# Tuning a nanobody against Vibrio ZrgA

A leucine surrounded by acidic side chains was the distinctive feature of this site on ZrgA, a zinc uptake protein from Vibrio. The binder was a nanobody, numbered here sequentially along its chain.

Target sequence: MKPTILAVVIGMAVSTNVLANEEFRSHEAHVHGKVEVNIAQDGQELLVEVTAPGADVVGFEHAPKTAEQKALFEQAIAQLNKPEELFGFNNTSCTLKFKSVTNTLEGDHDDHEGHDHSEGGHGEFTAEYHYQCSDIANLNTVNTQWFSKFSNTKSMTVNLLTDSVQTQEVLNAERVSFRF

Starting nanobody: QVQLQESGGGLVQAGGSLRLSCAASGGAFSLYNMGWFRQAPGKEREFVAASIRRDGETYYADSVRGRFTISRDNAKNTVYLEMNSLKPEDTAVYYCAARVGPLEQFRDPSRIRFWGQGTQVTVSS

In silico complex, binder last:
Amino acid sequence: MKPTILAVVIGMAVSTNVLANEEFRSHEAHVHGKVEVNIAQDGQELLVEVTAPGADVVGFEHAPKTAEQKALFEQAIAQLNKPEELFGFNNTSCTLKFKSVTNTLEGDHDDHEGHDHSEGGHGEFTAEYHYQCSDIANLNTVNTQWFSKFSNTKSMTVNLLTDSVQTQEVLNAERVSFRF
Amino acid sequence: QVQLQESGGGLVQAGGSLRLSCAASGGAFSLYNMGWFRQAPGKEREFVAASIRRDGETYYADSVRGRFTISRDNAKNTVYLEMNSLKPEDTAVYYCAARVGPLEQFRDPSRIRFWGQGTQVTVSS
């Protein structure tokens, strides 16, 4: 049985070589006030990846210029490097094994090869946290303090993929956790 | 942090075959969707194939379906692209790519988290 109908619709996204991507300047991947979080499990390991607009994290989307902007920038980096103040996981004990906070606002990375970073002023922060969790099979709740730390964010879309569950949840200042 | 290194590119005549490899280091390989993009001269980088996380679901661009096969070996932290029945229009730099999250984030090159350095494939007629 060949399920070609769905492929045809996605194959109409063959317009992937369509100029629209350049004309939109990746606008759809970047919405102020919206943070994306991808959470993936493999065995006892858990990865959390956060993508947040510069507007949400520091209030601007360019390299910091003033002393005030530099201070906000440093405070934001410090906060993103403390994932224990941003995310919690119930019913399991997770130990942070690796973290990485990067951004596109500073623009002094000189070893990005062959790729056009959008020089058009989109600024994003990416935080990646890797954990080893003992009893991860018991994990059933993700909670966040993101909205109390970054008040410009209006919603957070969490894409969760564990060994047994695939779900998408939307969090906000009135809903800071979900069970699964 | 994941680091990706491609190998296996080269010059091949139309109708021929090549196998690309992408070795990953610095992370939990099985947590990532892995795949391949390519960029021909003067063109935008385009999706070729994806192997979605450790259970091995695979997806292909229509232009390569039936000719290319993606596979992954989690024990070796490596993803492969077997390219058969190569055509001159397959000439491009091929990039290994990695990203967690849903498939739609993977198909968009602006959403890819980690890129390899690229390997040149040239198909002569």
């Amino acid at each position: 049985m060949k399920p070609t109908i769905l492929a045809v619709v996605i194959g109409m996204a063959v317009s992937t070589n369509v100029l629209a991507n350049e004309e939109f300047r990746s606008h759809e991947a970047h919405v102020h006030g919206k943070v994306e979080v991808n959470i993936a499990q493999d065995g006892q390991e858990l990865l959390v990846e956060v993508t947040a607009p510069g507007a949400d994290v520091v209030g601007f989307e360019h390299a910091p210029k003033t002393a005030e902007q530099k201070a906000l920038f440093e405070q934001a980096i410090a906060q993103l490097n403390k994932p224990e103040e941003l995310f919690g996981f119930n019913n399991t004990s997770c130990t942070l094994k690796f973290k990485s906070v990067t951004n596109t606002l500073e623009g002094d990375h000189d070893d990005h090869e062959g790729h056009d970073h959008s020089e058009g002023g989109h600024g994003e922060f990416t935080a990646e946290y890797h954990y080893q969790c003992s009893d991860i099979a018991n994990l059933n709740t993700v909670n966040t303090q993101w909205f109390s730390k970054f008040s410009n964010t209006k919603s957070m879309t969490v894409n969760l993929l564990t060994d047994s569950v695939q779900t998408q949840e939307v969090l906000n200042a009135e809903r800071v956790s979900f069970r699964f | 942090q994941v680091q990706l290194q491609e190998s296996g590119g080269g010059l091949v005549q139309a109708g021929g075959s090549l196998r690309l490899s992408c070795a990953a280091s610095g992370g939990a390989f099985s947590l990532y969707n892995m795949g391949w993009f390519r960029q021909a001269p003067g063109k935008e980088r385009e999706f070729v194939a994806a192997s979605i996380r450790r259970d091995g679901e695979t997806y292909y661009a229509d232009s390569v379906r039936g000719r290319f096969t993606i596979s992954r070996d989690n024990a070796k932290n490596t993803v492969y692209l077997e390219m058969n029945s190569l055509k001159p229009e397959d000439t491009a730099v091929y990039y290994c790519a990695a990203r967690v999250g849903p498939l739609e984030q993977f198909r968009d090159p602006s959403r890819i988290r980690f890129w390899g350095q690229g390997t040149q494939v040239t198909v002569s007629s």

All structures were computed, and every effect on binding reflects a prediction model's assessment of the interface, with nothing measured.

Initially, the binder's L31, Y32 and V100 lay against that leucine, L47, while its CDR3 arginines R99, R111 and R113 paired with target glutamates. Each candidate was built on and compared with the best design so far, called the reference.

## 1. R54L + R99L

This candidate came out behind in the prediction. R99 in CDR3 had formed a salt bridge with target E49, whereas R54 in CDR2 only grazed target D42. The variant could not be placed reliably. Leucine cannot pair with a carboxylate, so losing the bridge was a plausible cause, though neither substitution was isolated.

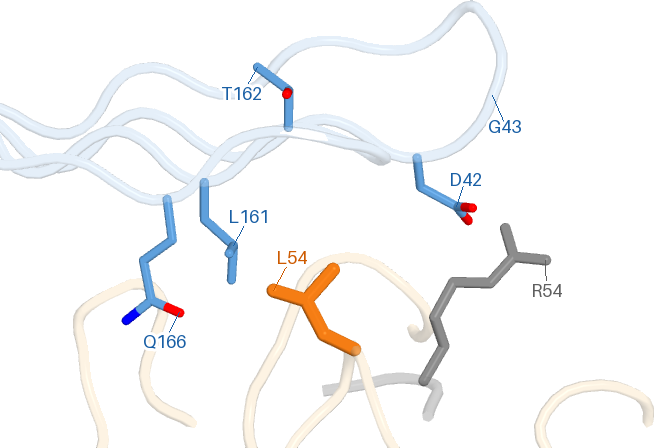
R54L near target D42, L161 and T162, with the old side chain gray, the new one orange and target residues blue. Throughout, dashed lines are the polar contacts of just the one model drawn; the text goes by what most predictions agree on, which may be fewer bonds.

## 2. A28Y + R99K

The pair ranked worse, with no dependable binding mode. A28 in CDR1 had brushed target E45 and H130. Lysine preserved the charge at position 99, so either it could not reproduce arginine's bridge to target E49, or tyrosine was too bulky at 28.

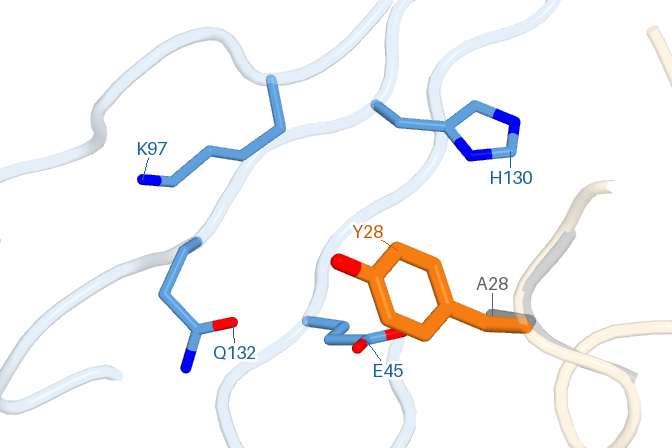
A28Y near target E45, K97 and H130.

## 3. L31Y + R107L

Here the predicted effect was positive, and the candidate became the reference. The contacts did not explain why. L31 in CDR1 had nestled among target A40, Q41, D42 and L47, whereas tyrosine kept only D42. Position 107 in CDR3 had no stable partner before or after. The pose shifted, costing binder Y32 its contact with L47, V100 its backbone hydrogen bond to target N38, and Q105 its bond to target E36.

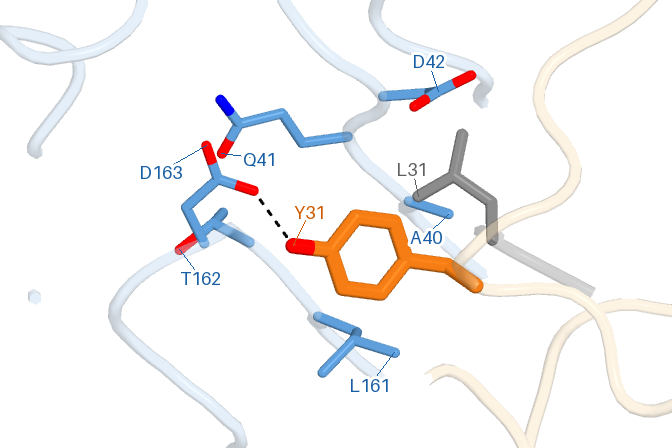
L31Y beside target A40, Q41 and D42.

## 4. A28T + Y31K + D108E

These substitutions were expected to hurt. Yet K31 retained target D42, reached L47 and formed a salt bridge with E45. Previously unengaged, position 28 now skimmed target D42 and E45, while 108 in CDR3 stayed free. Binder V100 also regained its bond to target N38 as the pose moved. Added contacts evidently did not guarantee a better prediction.

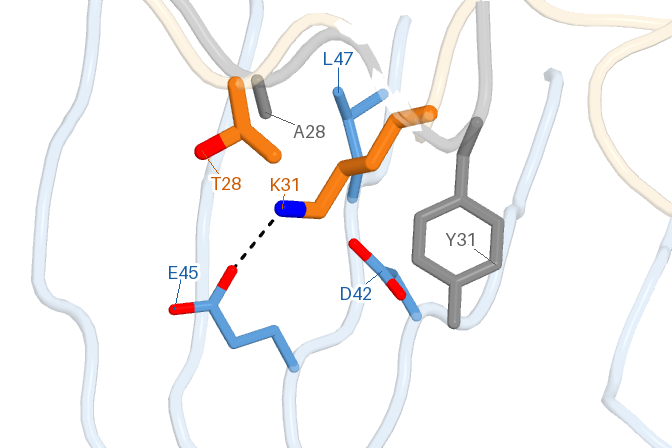
Y31K and A28T with target D42, E45 and L47.

## 5. R54V

The ranking was essentially unchanged, so the reference stayed. R54 had by now formed a salt bridge with target D163, and valine found no lasting partner. In the shifted pose, binder Y31 touched target L46 and V100 bonded to target N38. The bridge was apparently dispensable, or these gains offset it.

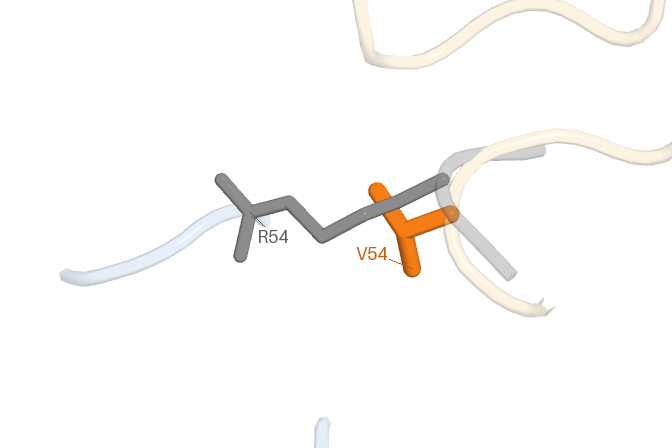
R54V, with no target residue close enough to draw.

## 6. A28V + R113Y

This combination ranked far worse and gave no trustworthy pose. A28 had lacked a steady contact, but R113 in CDR3 had bridged target E49 and E128. Neutral tyrosine cannot balance those acids, making it the likelier culprit, although valine could have contributed.

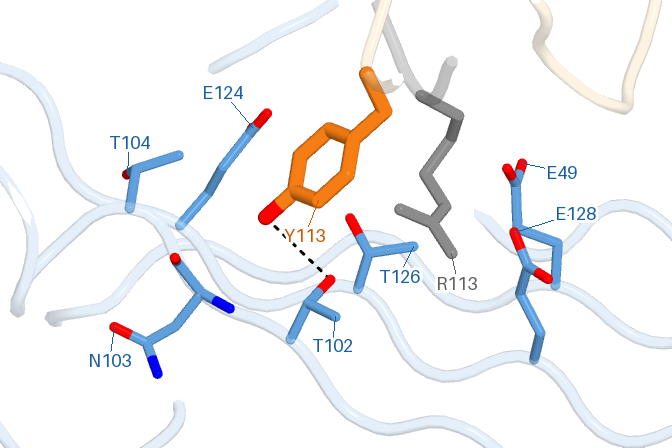
R113Y among target E49, T126 and E128.

## 7. G101A

One added methyl group was predicted to diminish binding sharply. G101 in CDR3 had only grazed target N38, yet the alanine variant could not be docked convincingly. Glycine may have allowed a close approach, or a backbone turn that other residues adopt poorly.

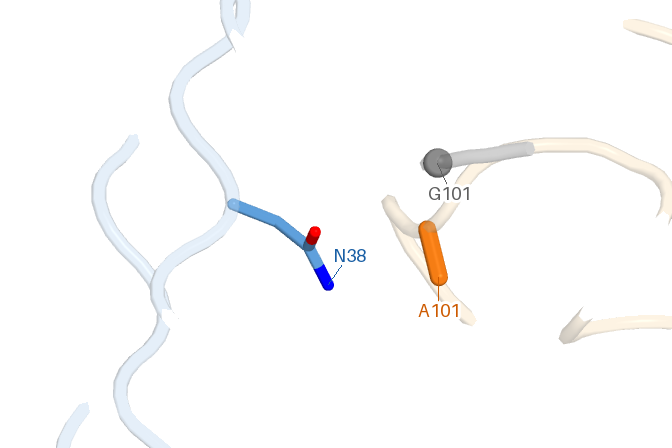
G101A next to target N38.

## 8. L107T

The predicted effect was strongly negative, and the binder's placement became uncertain. L107 had made no persistent target contact, so the interface offered no explanation. Perhaps leucine supported the shape of CDR3 in a way that smaller, polar threonine could not.

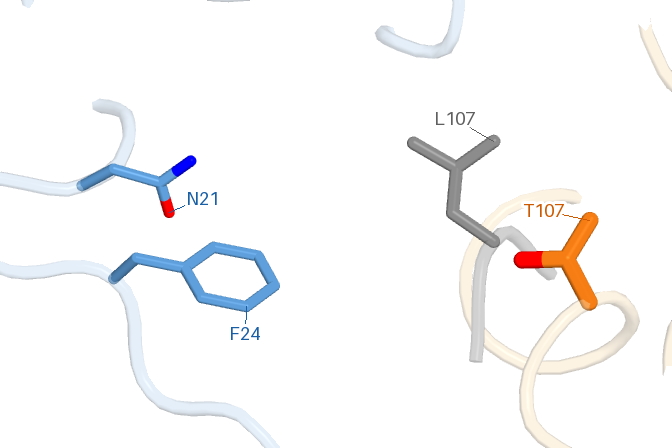
L107T with target N21 and F24.

## 9. S30T + G101D + R113Y

This candidate fell far behind in the prediction, without a credible pose. S30 in CDR1 had hydrogen-bonded to target D42, G101 had skimmed target N38, and R113 had paired with target E49 and E128. Threonine kept a hydroxyl, but the other substitutions replaced the sensitive glycine and made CDR3 more negative against an acidic surface. Their shares could not be separated.

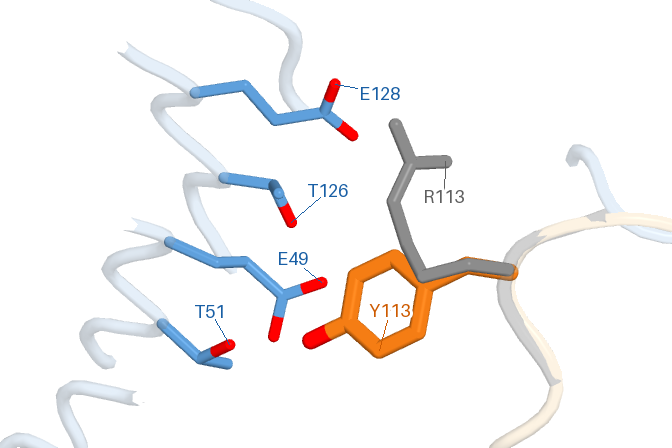
R113Y near target E49, T51 and E128.

## 10. R53L + R111E

These two ranked worse. In CDR2, leucine preserved R53's contact with target L161. In CDR3, the charge reversal removed R111's salt bridge to target E36, and E111 lay against target H27 and A29 instead. Repulsion from E36 may have encouraged the pose shift, which brought new contacts for binder Y31 and Q105 without rescuing the candidate.

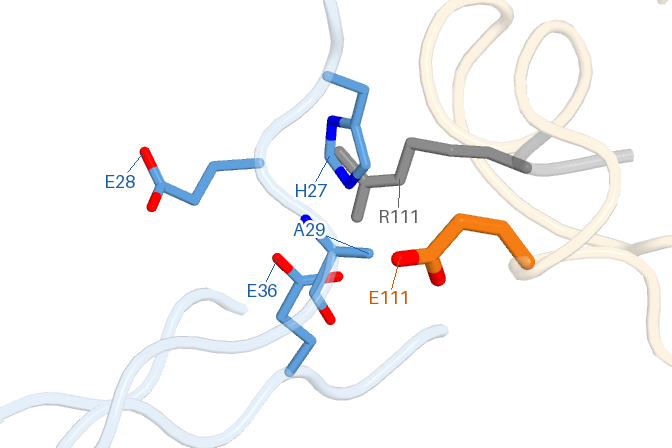
R111E with target H27, A29 and E36.

## 11. P102I + D108N

The prediction put this pair behind the reference. I102 rested against target N159 as proline had, and N108 gained contact with target F24 in an altered pose. The contacts showed no obvious penalty, although losing proline might have loosened CDR3.

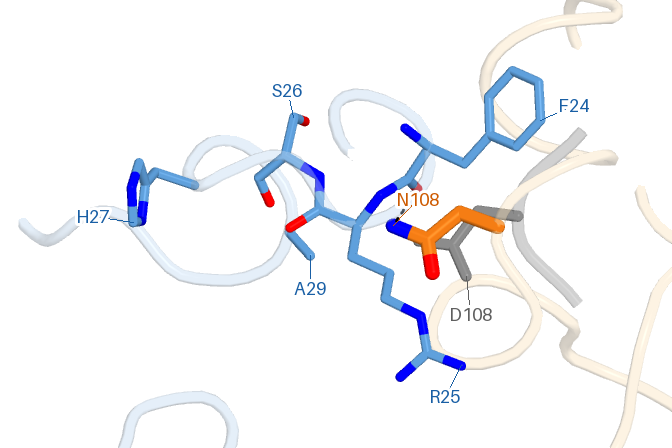
D108N near target F24, R25 and S26.

## 12. A28S + D55G + L103I

This trio was predicted to boost binding and was carried forward. Serine's small hydroxyl gave position 28 a hydrogen bond to target D42, where alanine had had no steady partner. Positions 55 in CDR2 and 103 in CDR3 remained unengaged. As the pose adjusted, binder Y31 reached target A40, Y32 bonded to target E128, and R53 bonded to the backbone of target T162. The serine bond and the removal of an acid were both plausible contributors.

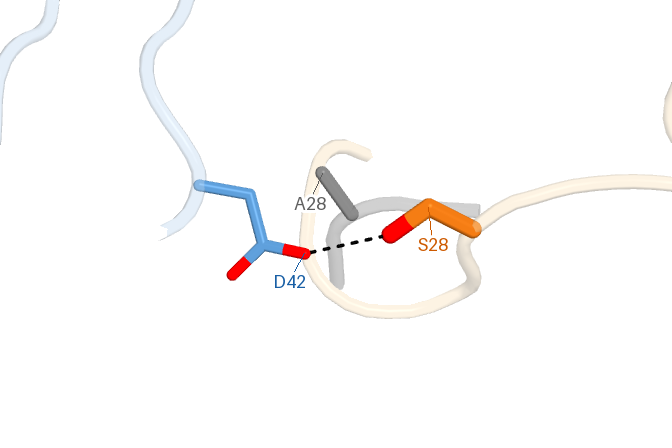
A28S beside target D42.

## 13. R53A + G101F + R113H

Together these ranked far worse, leaving the binding mode unresolved. Alanine could not replicate R53's contacts with target L161 and T162. Phenylalanine added bulk where G101 had brushed target N38 and L161. Histidine, short and mostly neutral, was a poor replacement for R113's bridge to target E49. Any of these could have been responsible.

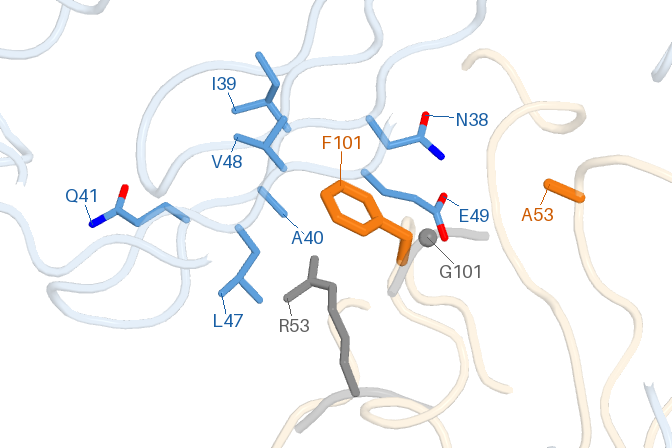
G101F and R53A with target N38, A40, Q41 and L47.

## 14. Y31L + L107P

The pair was expected to hurt substantially. Y31 had covered target A40, Q41, D42, E45 and L47, hydrogen-bonding to E45, whereas leucine kept Q41, D42 and L47. Position 107 still lacked a partner, but the pose moved and binder Q105 lost its bond to target N38. Either the smaller contact patch or proline's constraint on CDR3 could have mattered.

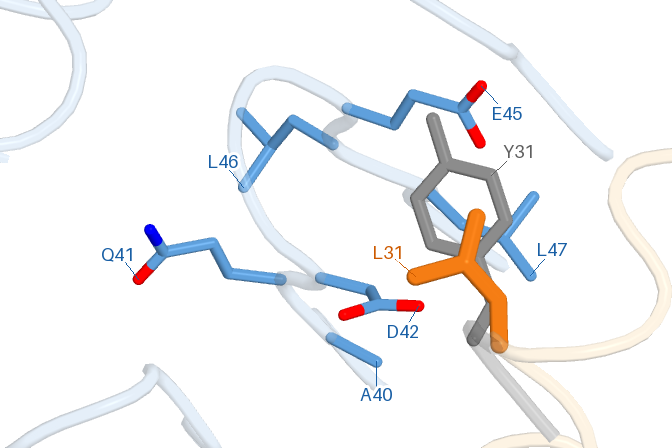
Y31L among target Q41, D42, E45 and L47.

## 15. G101S

Serine came out far behind in the prediction. Glycine's light contacts with target N38 and L161 gave way to a complex that could not be modelled with confidence. As with alanine, even a small side chain seemed to obstruct the fit or disturb the loop.

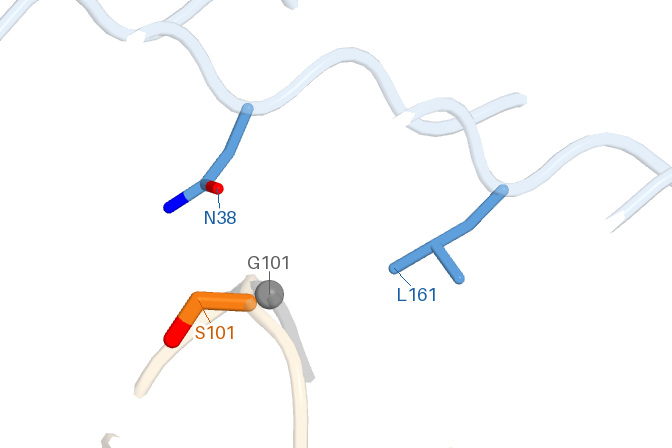
G101S near target N38 and L161.

## 16. Y31L

Alone, this substitution came out ahead in the prediction and was kept. Leucine gave up tyrosine's bond to target E45 but fitted against target A40, Q41, D42 and L47, plausibly as a more compact match for that patch. In the adjusted pose, binder S28 bonded to E45 and R54 leaned against target D163. This pointed to L107P as the liability in candidate 14.

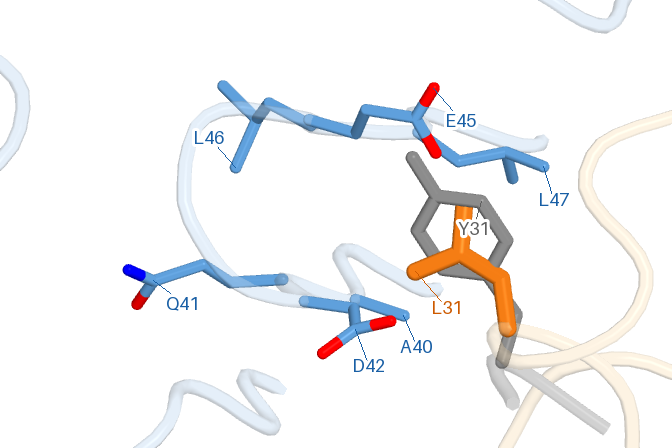
Y31L with target A40, Q41, D42 and L47.

## What the predictions favored

Candidate 16 was the overall best, ranking far better than the start, with a moderately confident predicted interface. It carried A28S + D55G + L103I + R107L, with position 31 back to leucine.

Final nanobody: QVQLQESGGGLVQAGGSLRLSCAASGGSFSLYNMGWFRQAPGKEREFVAASIRRGGETYYADSVRGRFTISRDNAKNTVYLEMNSLKPEDTAVYYCAARVGPIEQFLDPSRIRFWGQGTQVTVSS

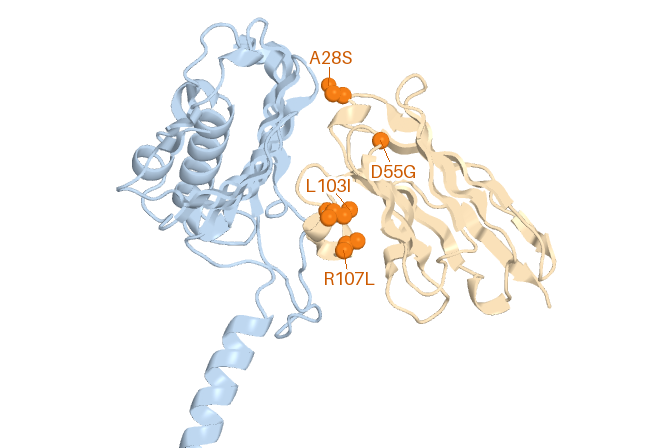
The whole final complex, with the target pale blue, the binder pale orange and side chains that differ from the start as orange spheres.

The predictions favored a nonpolar core, with binder L31, Y32 and V100 around target L47, ringed by partners for the acids. Binder R99 and R113 paired with target E49, R113 also with E128, and R111 with E36. Every candidate replacing one of these arginines ranked worse, though always alongside other substitutions.

Small hydroxyl side chains suited the CDR1 edge, where S28 and S30 bonded to target E45 and D42. Binder V100 and Q105 bonded to target N38, P102 lay against N159, and R53 engaged the target backbone at Q41, L161 and T162. R54 appeared replaceable despite its salt bridge.

The clearest preferences, from single substitutions, were for glycine at 101, leucine over threonine at 107, and leucine over tyrosine at 31 in the final background. The predictions argued against any side chain tried at 101, threonine or proline at 107, and stripping positive charge from the CDR3 positions facing the target's glutamates.